The target is a glycosyl transferase family 28 C-terminal domain-containing protein from unclassified Bacteroidota.

Target sequence: MDIYRNVAVISGLEPHRTILQERLLKLFARKAEKSLIVEGKPADTVRHRQIYGVDVVSHLDDTDLAFVLQNADNIYCRSGYSTLMDLYALGINRATLIPTPGQTEQEYLAEYFANKGFEVMKQWEV

Starting minibinder sequence: MKRELREELKRFAKEFLEELNSPRFRKRFAKIGGIKRRERLEEFSKIMKEFFRKIMEILEEEEEEQ

The two are predicted to dock like this:
Amino acid sequence: MDIYRNVAVISGLEPHRTILQERLLKLFARKAEKSLIVEGKPADTVRHRQIYGVDVVSHLDDTDLAFVLQNADNIYCRSGYSTLMDLYALGINRATLIPTPGQTEQEYLAEYFANKGFEVMKQWEV
Amino acid sequence: MKRELREELKRFAKEFLEELNSPRFRKRFAKIGGIKRRERLEEFSKIMKEFFRKIMEILEEEEEEQ
Repeated sequence: MDIYRNVAVISGLEPHRTILQERLLKLFARKAEKSLIVEGKPADTVRHRQIYGVDVVSHLDDTDLAFVLQNADNIYCRSGYSTLMDLYALGINRATLIPTPGQTEQEYLAEYFANKGFEVMKQWEV
Repeated sequence: MKRELREELKRFAKEFLEELNSPRFRKRFAKIGGIKRRERLEEFSKIMKEFFRKIMEILEEEEEEQ
């Protein structure tokens, strides 16, 4: 796995999964450093492509996911408790949390973890 | 709408507590997370339990005031 300075790990259901991916793709396309978007779309095989110079993968196994997250400068992800648990398990204490619009748990968790050193962006602000 | 929100948050709190006792919690990144993985997950569990406790107290106080 390459090292990516900007990494997004997207999860959750459509249509918000796609909406967030499109917004992050535009954001990352403007950055000079290598960027990766993990789509959260598991399948029989990992699919890798490049869009506007941003690497996009369908999903990663645990080893590759941990590697890209632990080497990233900037992480973007949802504020679900499973995602937050993964960050803690890996010793990652900085990320930008983007709650899924209308999912109350994610919205409350984002606000709560903002007090723990995480950044928060609303999806429409991305 | 407040009753529905409270029940939704109670359901999420129950799901989280069940996950704490699951193989997923014990196994996630076990070979990768290093020597402090367990300690960090215990910290996360404490933070989440406090989060759910506070949210339920706030919702109960709002209900009593109405």

All structures and binding effects described here are computed, not measured.

Q: The first trial changes the binder's R to H at position 37, F to W at position 44 and M to F at position 48. Does it bind better or worse than the starting design?

A: Far worse, by prediction, so the starting design stays. These positions lie in the binder's third helix, where R37 touches target A89, F44 nestles among target Y81, L84, M85, Y88 and F113, and M48 meets target L109 and F113. The variant cannot be placed reliably. Larger rings may crowd this hydrophobic patch, though no substitution is tested alone.

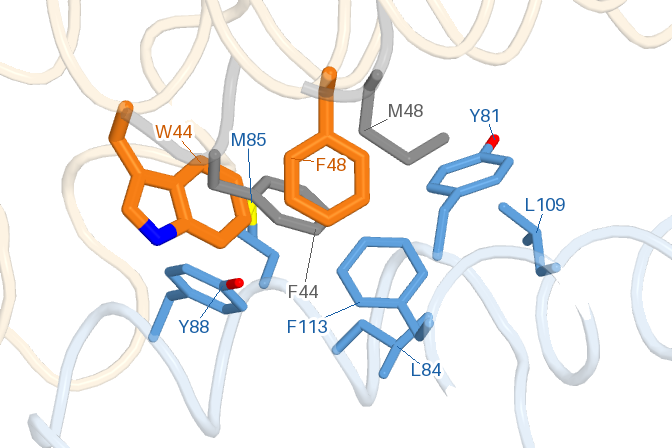
F to W at position 44 and M to F at position 48, overlaid on the earlier pose near target Y81, M85, Y88 and F113, with old side chains gray, new ones orange and target residues blue. Throughout, dashed lines are the polar contacts of just the one model drawn; the text counts only contacts that most of the models share.

Q: With R to K at position 28, does the binder become less sticky?

A: No, it is predicted to be about equally sticky, and R stays. From the binder's second helix, R28 forms salt bridges with target D62 and D86. Lysine touches both and keeps the bridge to D86, suggesting that either positive side chain suits this acidic spot.

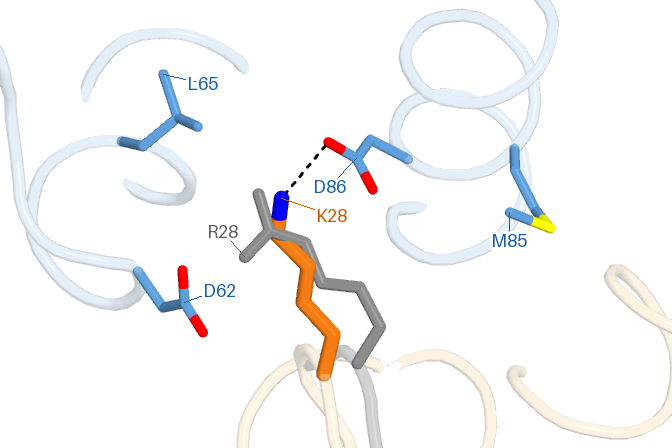
R to K at position 28, beside target D62 and D86.

Q: Do E to V at position 8, R to Y at position 28 and F to Q at position 51 strengthen binding?

A: No, predicted binding gets much weaker, and the variant, which has no dependable pose, is dropped. Binder E8 only grazes target T104. Tyrosine at 28 gives up the salt bridges, and glutamine at 51 removes a ring lying against target Y108, L109 and Y112. Either loss could matter.

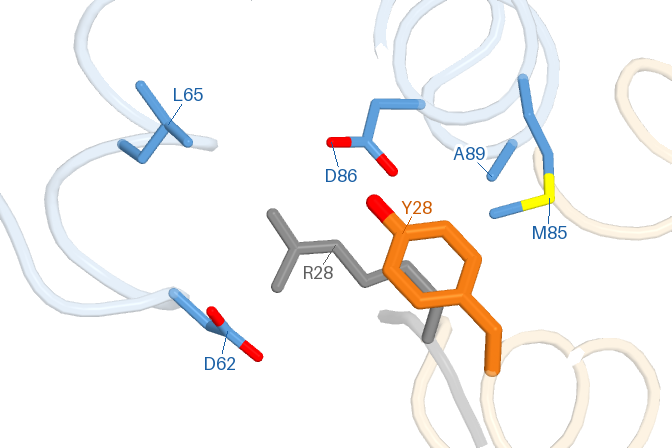
R to Y at position 28, overlaid on the earlier pose near target D62 and D86.

Q: How do E to Y at position 8, G to F at position 33 and E to Q at position 43 stack up against the best design so far?

A: Far behind it in the prediction, and none is kept. Originally, binder E8 and G33 brush target T104 and A89, while binder E43 rests on target Y88. The new rings might not fit, but with the variant's placement uncertain, the contacts do not settle the cause.

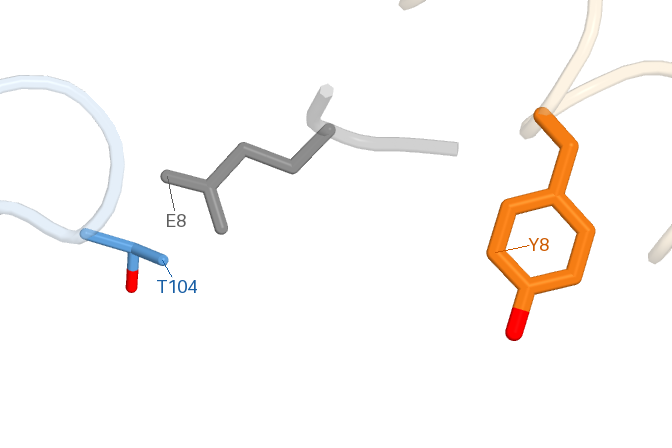
E to Y at position 8, overlaid on the earlier pose near target T104.

Q: What do F to M at position 12, R to E at position 40 and E to D at position 43 do to the strength of the complex?

A: They are predicted to weaken it greatly, leaving no trustworthy pose, and are discarded. Binder F12 and E43 lean on target E105 and Y88. Binder R40 hydrogen-bonds to the backbone of target Y88 and A89. Glutamate cannot donate such bonds, a plausible but unisolated cause.

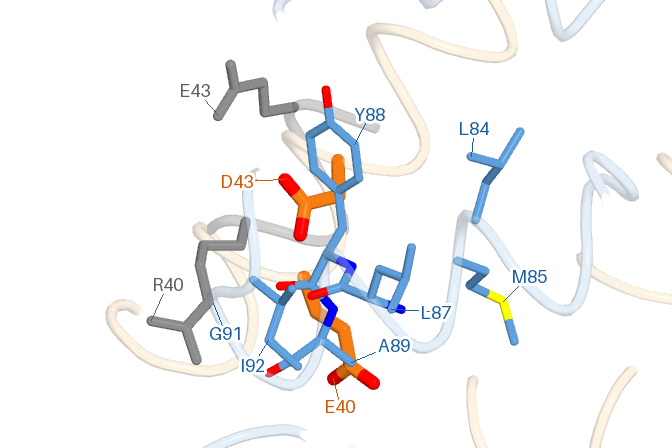
R to E at position 40 and E to D at position 43, overlaid on the earlier pose near target Y88, A89 and G91.

Q: If you try F to N at position 12, what outcome would you anticipate?

A: Essentially no predicted change, so F stays. In the binder's first helix, the ring lies against target E105. Asparagine keeps that contact and adds a hydrogen bond, perhaps offsetting the lost nonpolar surface.

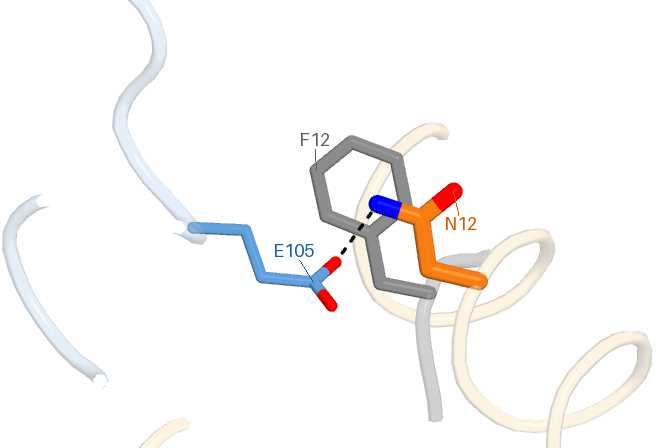
F to N at position 12, beside target E105.

Q: Does F to A at position 44 bind better or worse than the best design so far?

A: Far worse; computed binding drops, no convincing pose emerges, and F stays. Alanine's methyl group cannot fill the space among target Y81, L84, M85, Y88 and F113. Because this substitution comes alone, it points to binder F44 as an anchor.

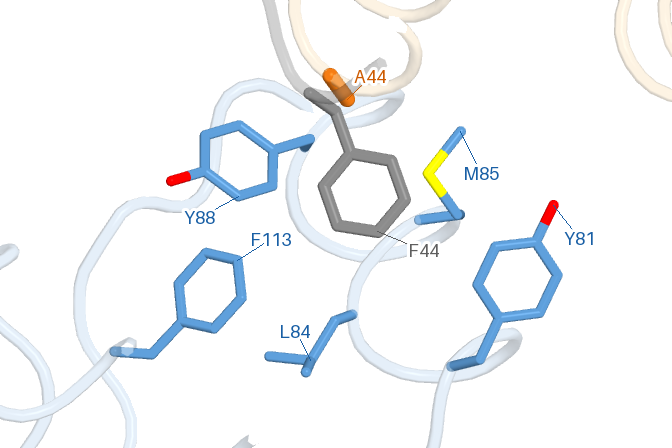
F to A at position 44, among target Y81, L84, M85, Y88 and F113.

Q: With R to K at position 24, R to F at position 37 and F to L at position 44, does the binder become less sticky?

A: Yes, it is predicted to be less sticky, and the set is dropped. Binder position 24 makes no lasting contact either way, and 37 still touches target A89. Leucine at 44 holds target M85, Y88 and F113 but loses Y81 and L84. Incomplete filling of that patch is a likely explanation.

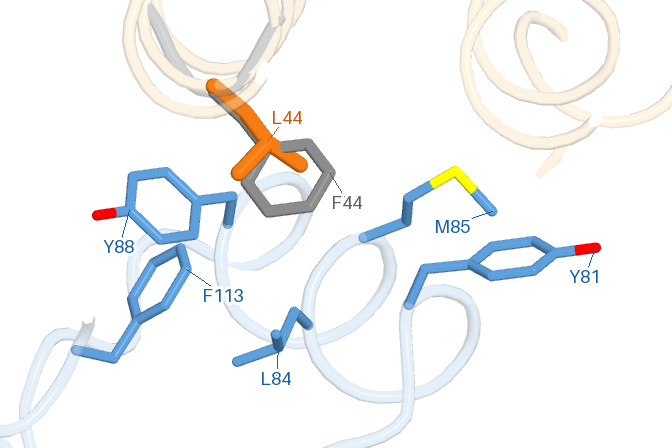
F to L at position 44, among target Y81, L84, M85, Y88 and F113.

Q: Do E to A at position 15, E to N at position 19 and F to M at position 29 strengthen binding?

A: No, modelled binding gets much weaker, so nothing carries forward. Binder E15 skims target Y81, E19 rests against it, and binder F29 spans target D62, A66, D86 and L90. Flexible methionine may replace the flat ring poorly, but without a credible pose the blame cannot be assigned.

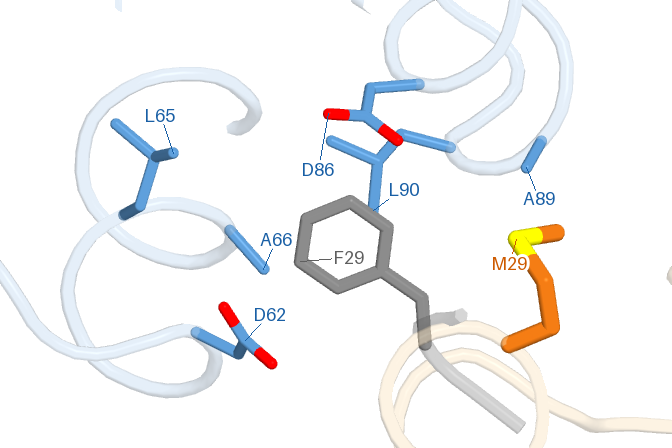
F to M at position 29, near target D62, A66, D86 and L90.

Q: How do E to K at position 8, E to K at position 19 and I to M at position 47 compare with the best design so far?

A: They fall behind it in predicted binding and are not kept. Binder K8 brushes target G102 and E105 instead of T104, and binder K19 adds a hydrogen bond to target Y81. Methionine at 47 retains target Y88, Y112, F113 and K116 and gains a backbone hydrogen bond with Y112. These contacts do not explain the decline.

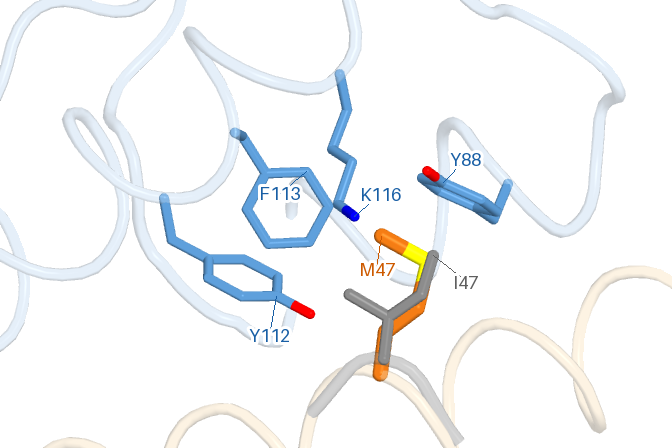
I to M at position 47, near target Y88, Y112, F113 and K116.

Q: What do F to Y at position 29, M to W at position 48 and E to W at position 50 do to the complex?

A: They weaken it sharply in the model, which finds no reliable pose, and are discarded. Each adds bulk: binder position 29 near target D86 and L90, 48 against target L109 and F113, and 50 at the edge of target Y112. Crowding is plausible, as in the earlier trial with a ring at 48.

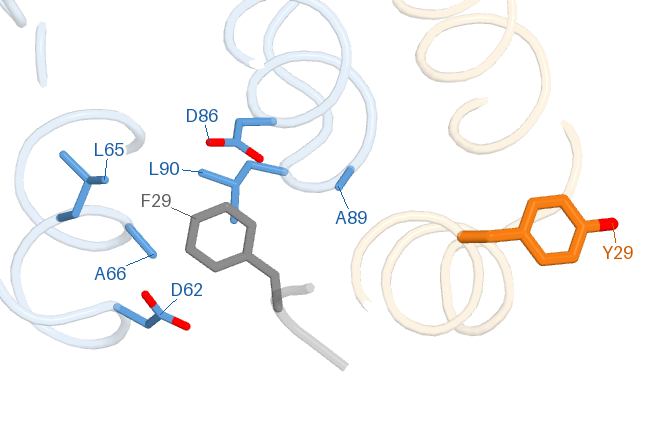
F to Y at position 29, overlaid on the earlier pose near target D62, A66, D86 and L90.

Q: What would you anticipate from L to A at position 5, R to G at position 37 and I to L at position 47?

A: A predicted improvement, making this the best design so far. Alanine at 5 gives up target Y108 and only grazes T104, while glycine at 37 lets go of target A89. Leucine at 47 keeps target Y88, Y112 and K116, loses F113 and gains a backbone hydrogen bond with Y112. Binder F29 shifts from target D62, A66 and D86 toward M85 and Y88. The binder may be seating itself better, but no single substitution earns the credit.

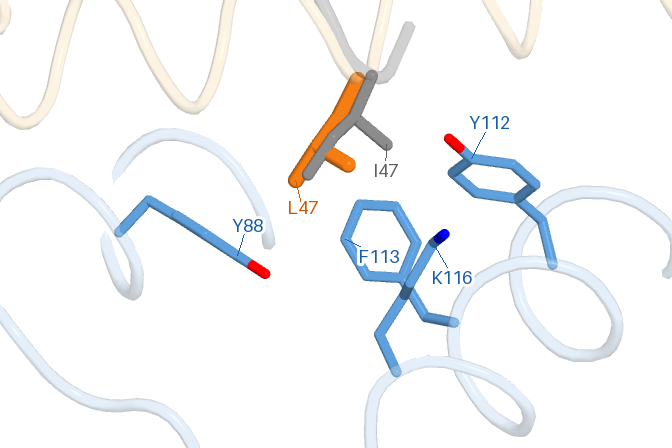
I to L at position 47, near target Y88, Y112, F113 and K116.

Q: On this new background, does F to N at position 12 bind better or worse?

A: Better; predicted binding improves, and N is carried forward. The ring's contacts with target Y81 and E105 give way to a hydrogen bond with E105, while binder F51 picks up Y81 and binder F16 reaches target M85. The same substitution was neutral earlier, so its value appears to depend on the surrounding packing.

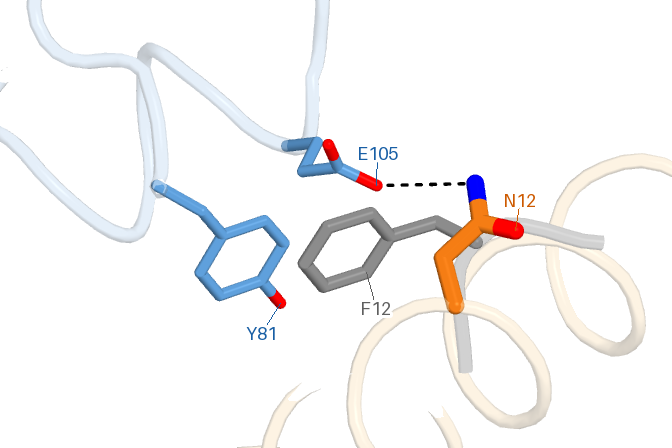
F to N at position 12, near target Y81 and E105.

Q: With A to L at position 13, R to I at position 40 and E to S at position 50, does the binder become less sticky?

A: Yes, far less sticky by prediction, with no dependable pose, so the set is dropped. Binder A13 only brushes target Y81. Isoleucine cannot reproduce binder R40's hydrogen bond to the target A89 backbone. Serine is short and uncharged, whereas binder E50 hydrogen-bonds to target Y112 and forms a salt bridge with K116. Any of the changes could contribute.

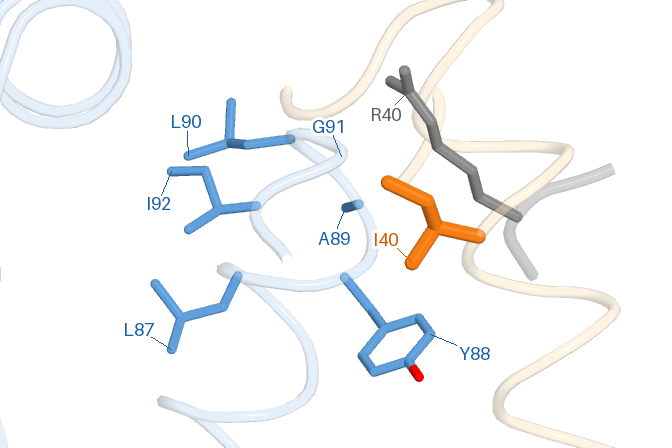
R to I at position 40, overlaid on the earlier pose near target Y88, A89 and G91.

Q: Do G to L at position 33, F to Y at position 51 and I to V at position 55 strengthen binding?

A: No, computed binding gets much weaker, and none is kept. Binder L33 presses on target A89, and binder V55 still meets target Y108. Tyrosine at 51 hydrogen-bonds to target E105 but loses Y81, and binder L9 comes away from target T104, E105 and Y108. The new bond may not repay the disturbed packing.

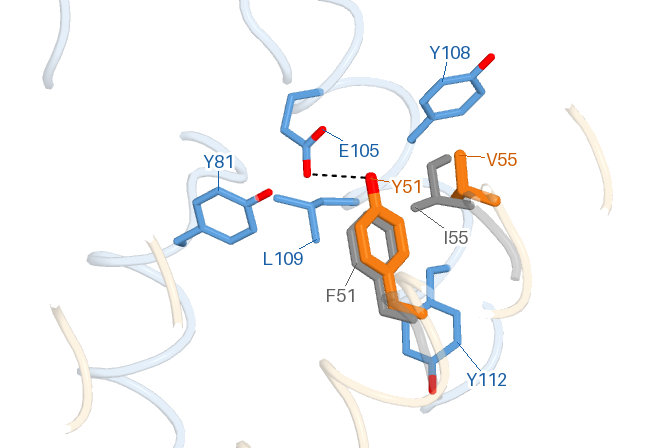
F to Y at position 51 and I to V at position 55, near target Y81, E105, Y108 and Y112.

Q: How do L to I at position 9, I to L at position 32 and I to R at position 58 stack up against the best design so far?

A: Ahead of it in predicted binding, and all are carried forward. Binder I9 keeps target T104 but loses E105 and Y108. Binder L32 leaves target D62 while holding D86, A89 and L90. Arginine at 58 preserves the contact with target Y108 and adds a salt bridge to E111, a plausible source of the gain, though not tested alone.

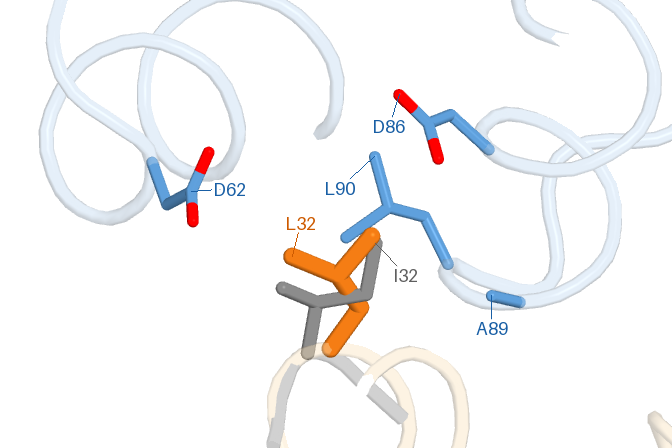
I to L at position 32, near target D62, D86, A89 and L90.

Q: What does F to G at position 25 do to the strength of the complex?

A: Nothing notable in the prediction, so F stays. Glycine loses the ring's contact with target M85, but binder L20 now reaches that residue, and binder F29 and F44 gain target Y88 and F113 respectively. These adjustments may compensate.

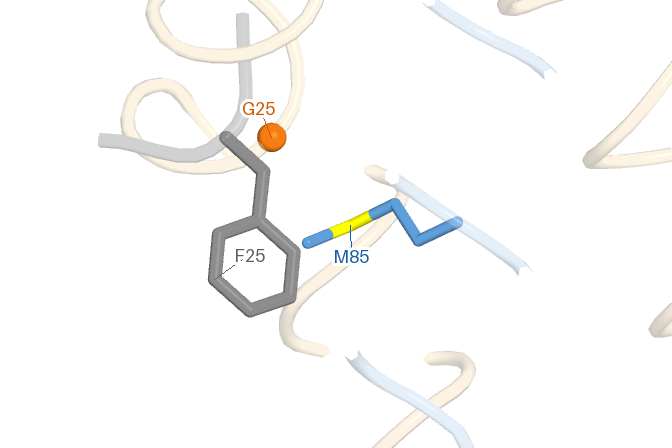
F to G at position 25, beside target M85.

The best design overall is predicted to bind far better than the start, with a confidently modelled interface. It carries A5, I9, N12, L32, G37, L47 and R58.

Final sequence: MKREAREEIKRNAKEFLEELNSPRFRKRFAKLGGIKGRERLEEFSKLMKEFFRKIMERLEEEEEEQ

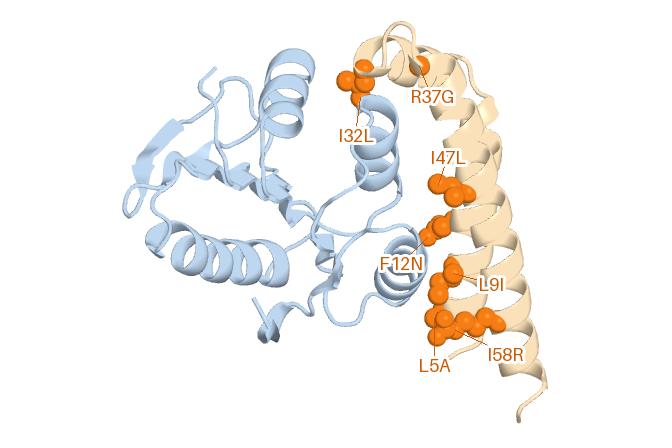
The final complex, with the target pale blue, the binder pale orange and side chains that differ from the start as orange spheres.

The predictions favor a hydrophobic center laid against target Y81, L84, M85, Y88, Y108, L109, Y112 and F113. Phenylalanine at binder position 44 has the clearest support. F51, M48, L47, F29 and L32 complete the packing in the best design, whereas binder F25 appears dispensable.

Around that center, they favor matched polar partners: a positive side chain at binder 28 for target D62 and D86, binder R40 for the target A89 backbone, binder E50 for target Y112 and K116, and binder R58 for target E111. Asparagine at binder 12 suits target E105, depending on the background.

They disfavor shrinking binder position 44. On the weaker evidence of combined substitutions, they also disfavor bulk at 33 or 48 and replacing F29, R40 or F51. An added hydrogen bond is no guarantee of better predicted binding.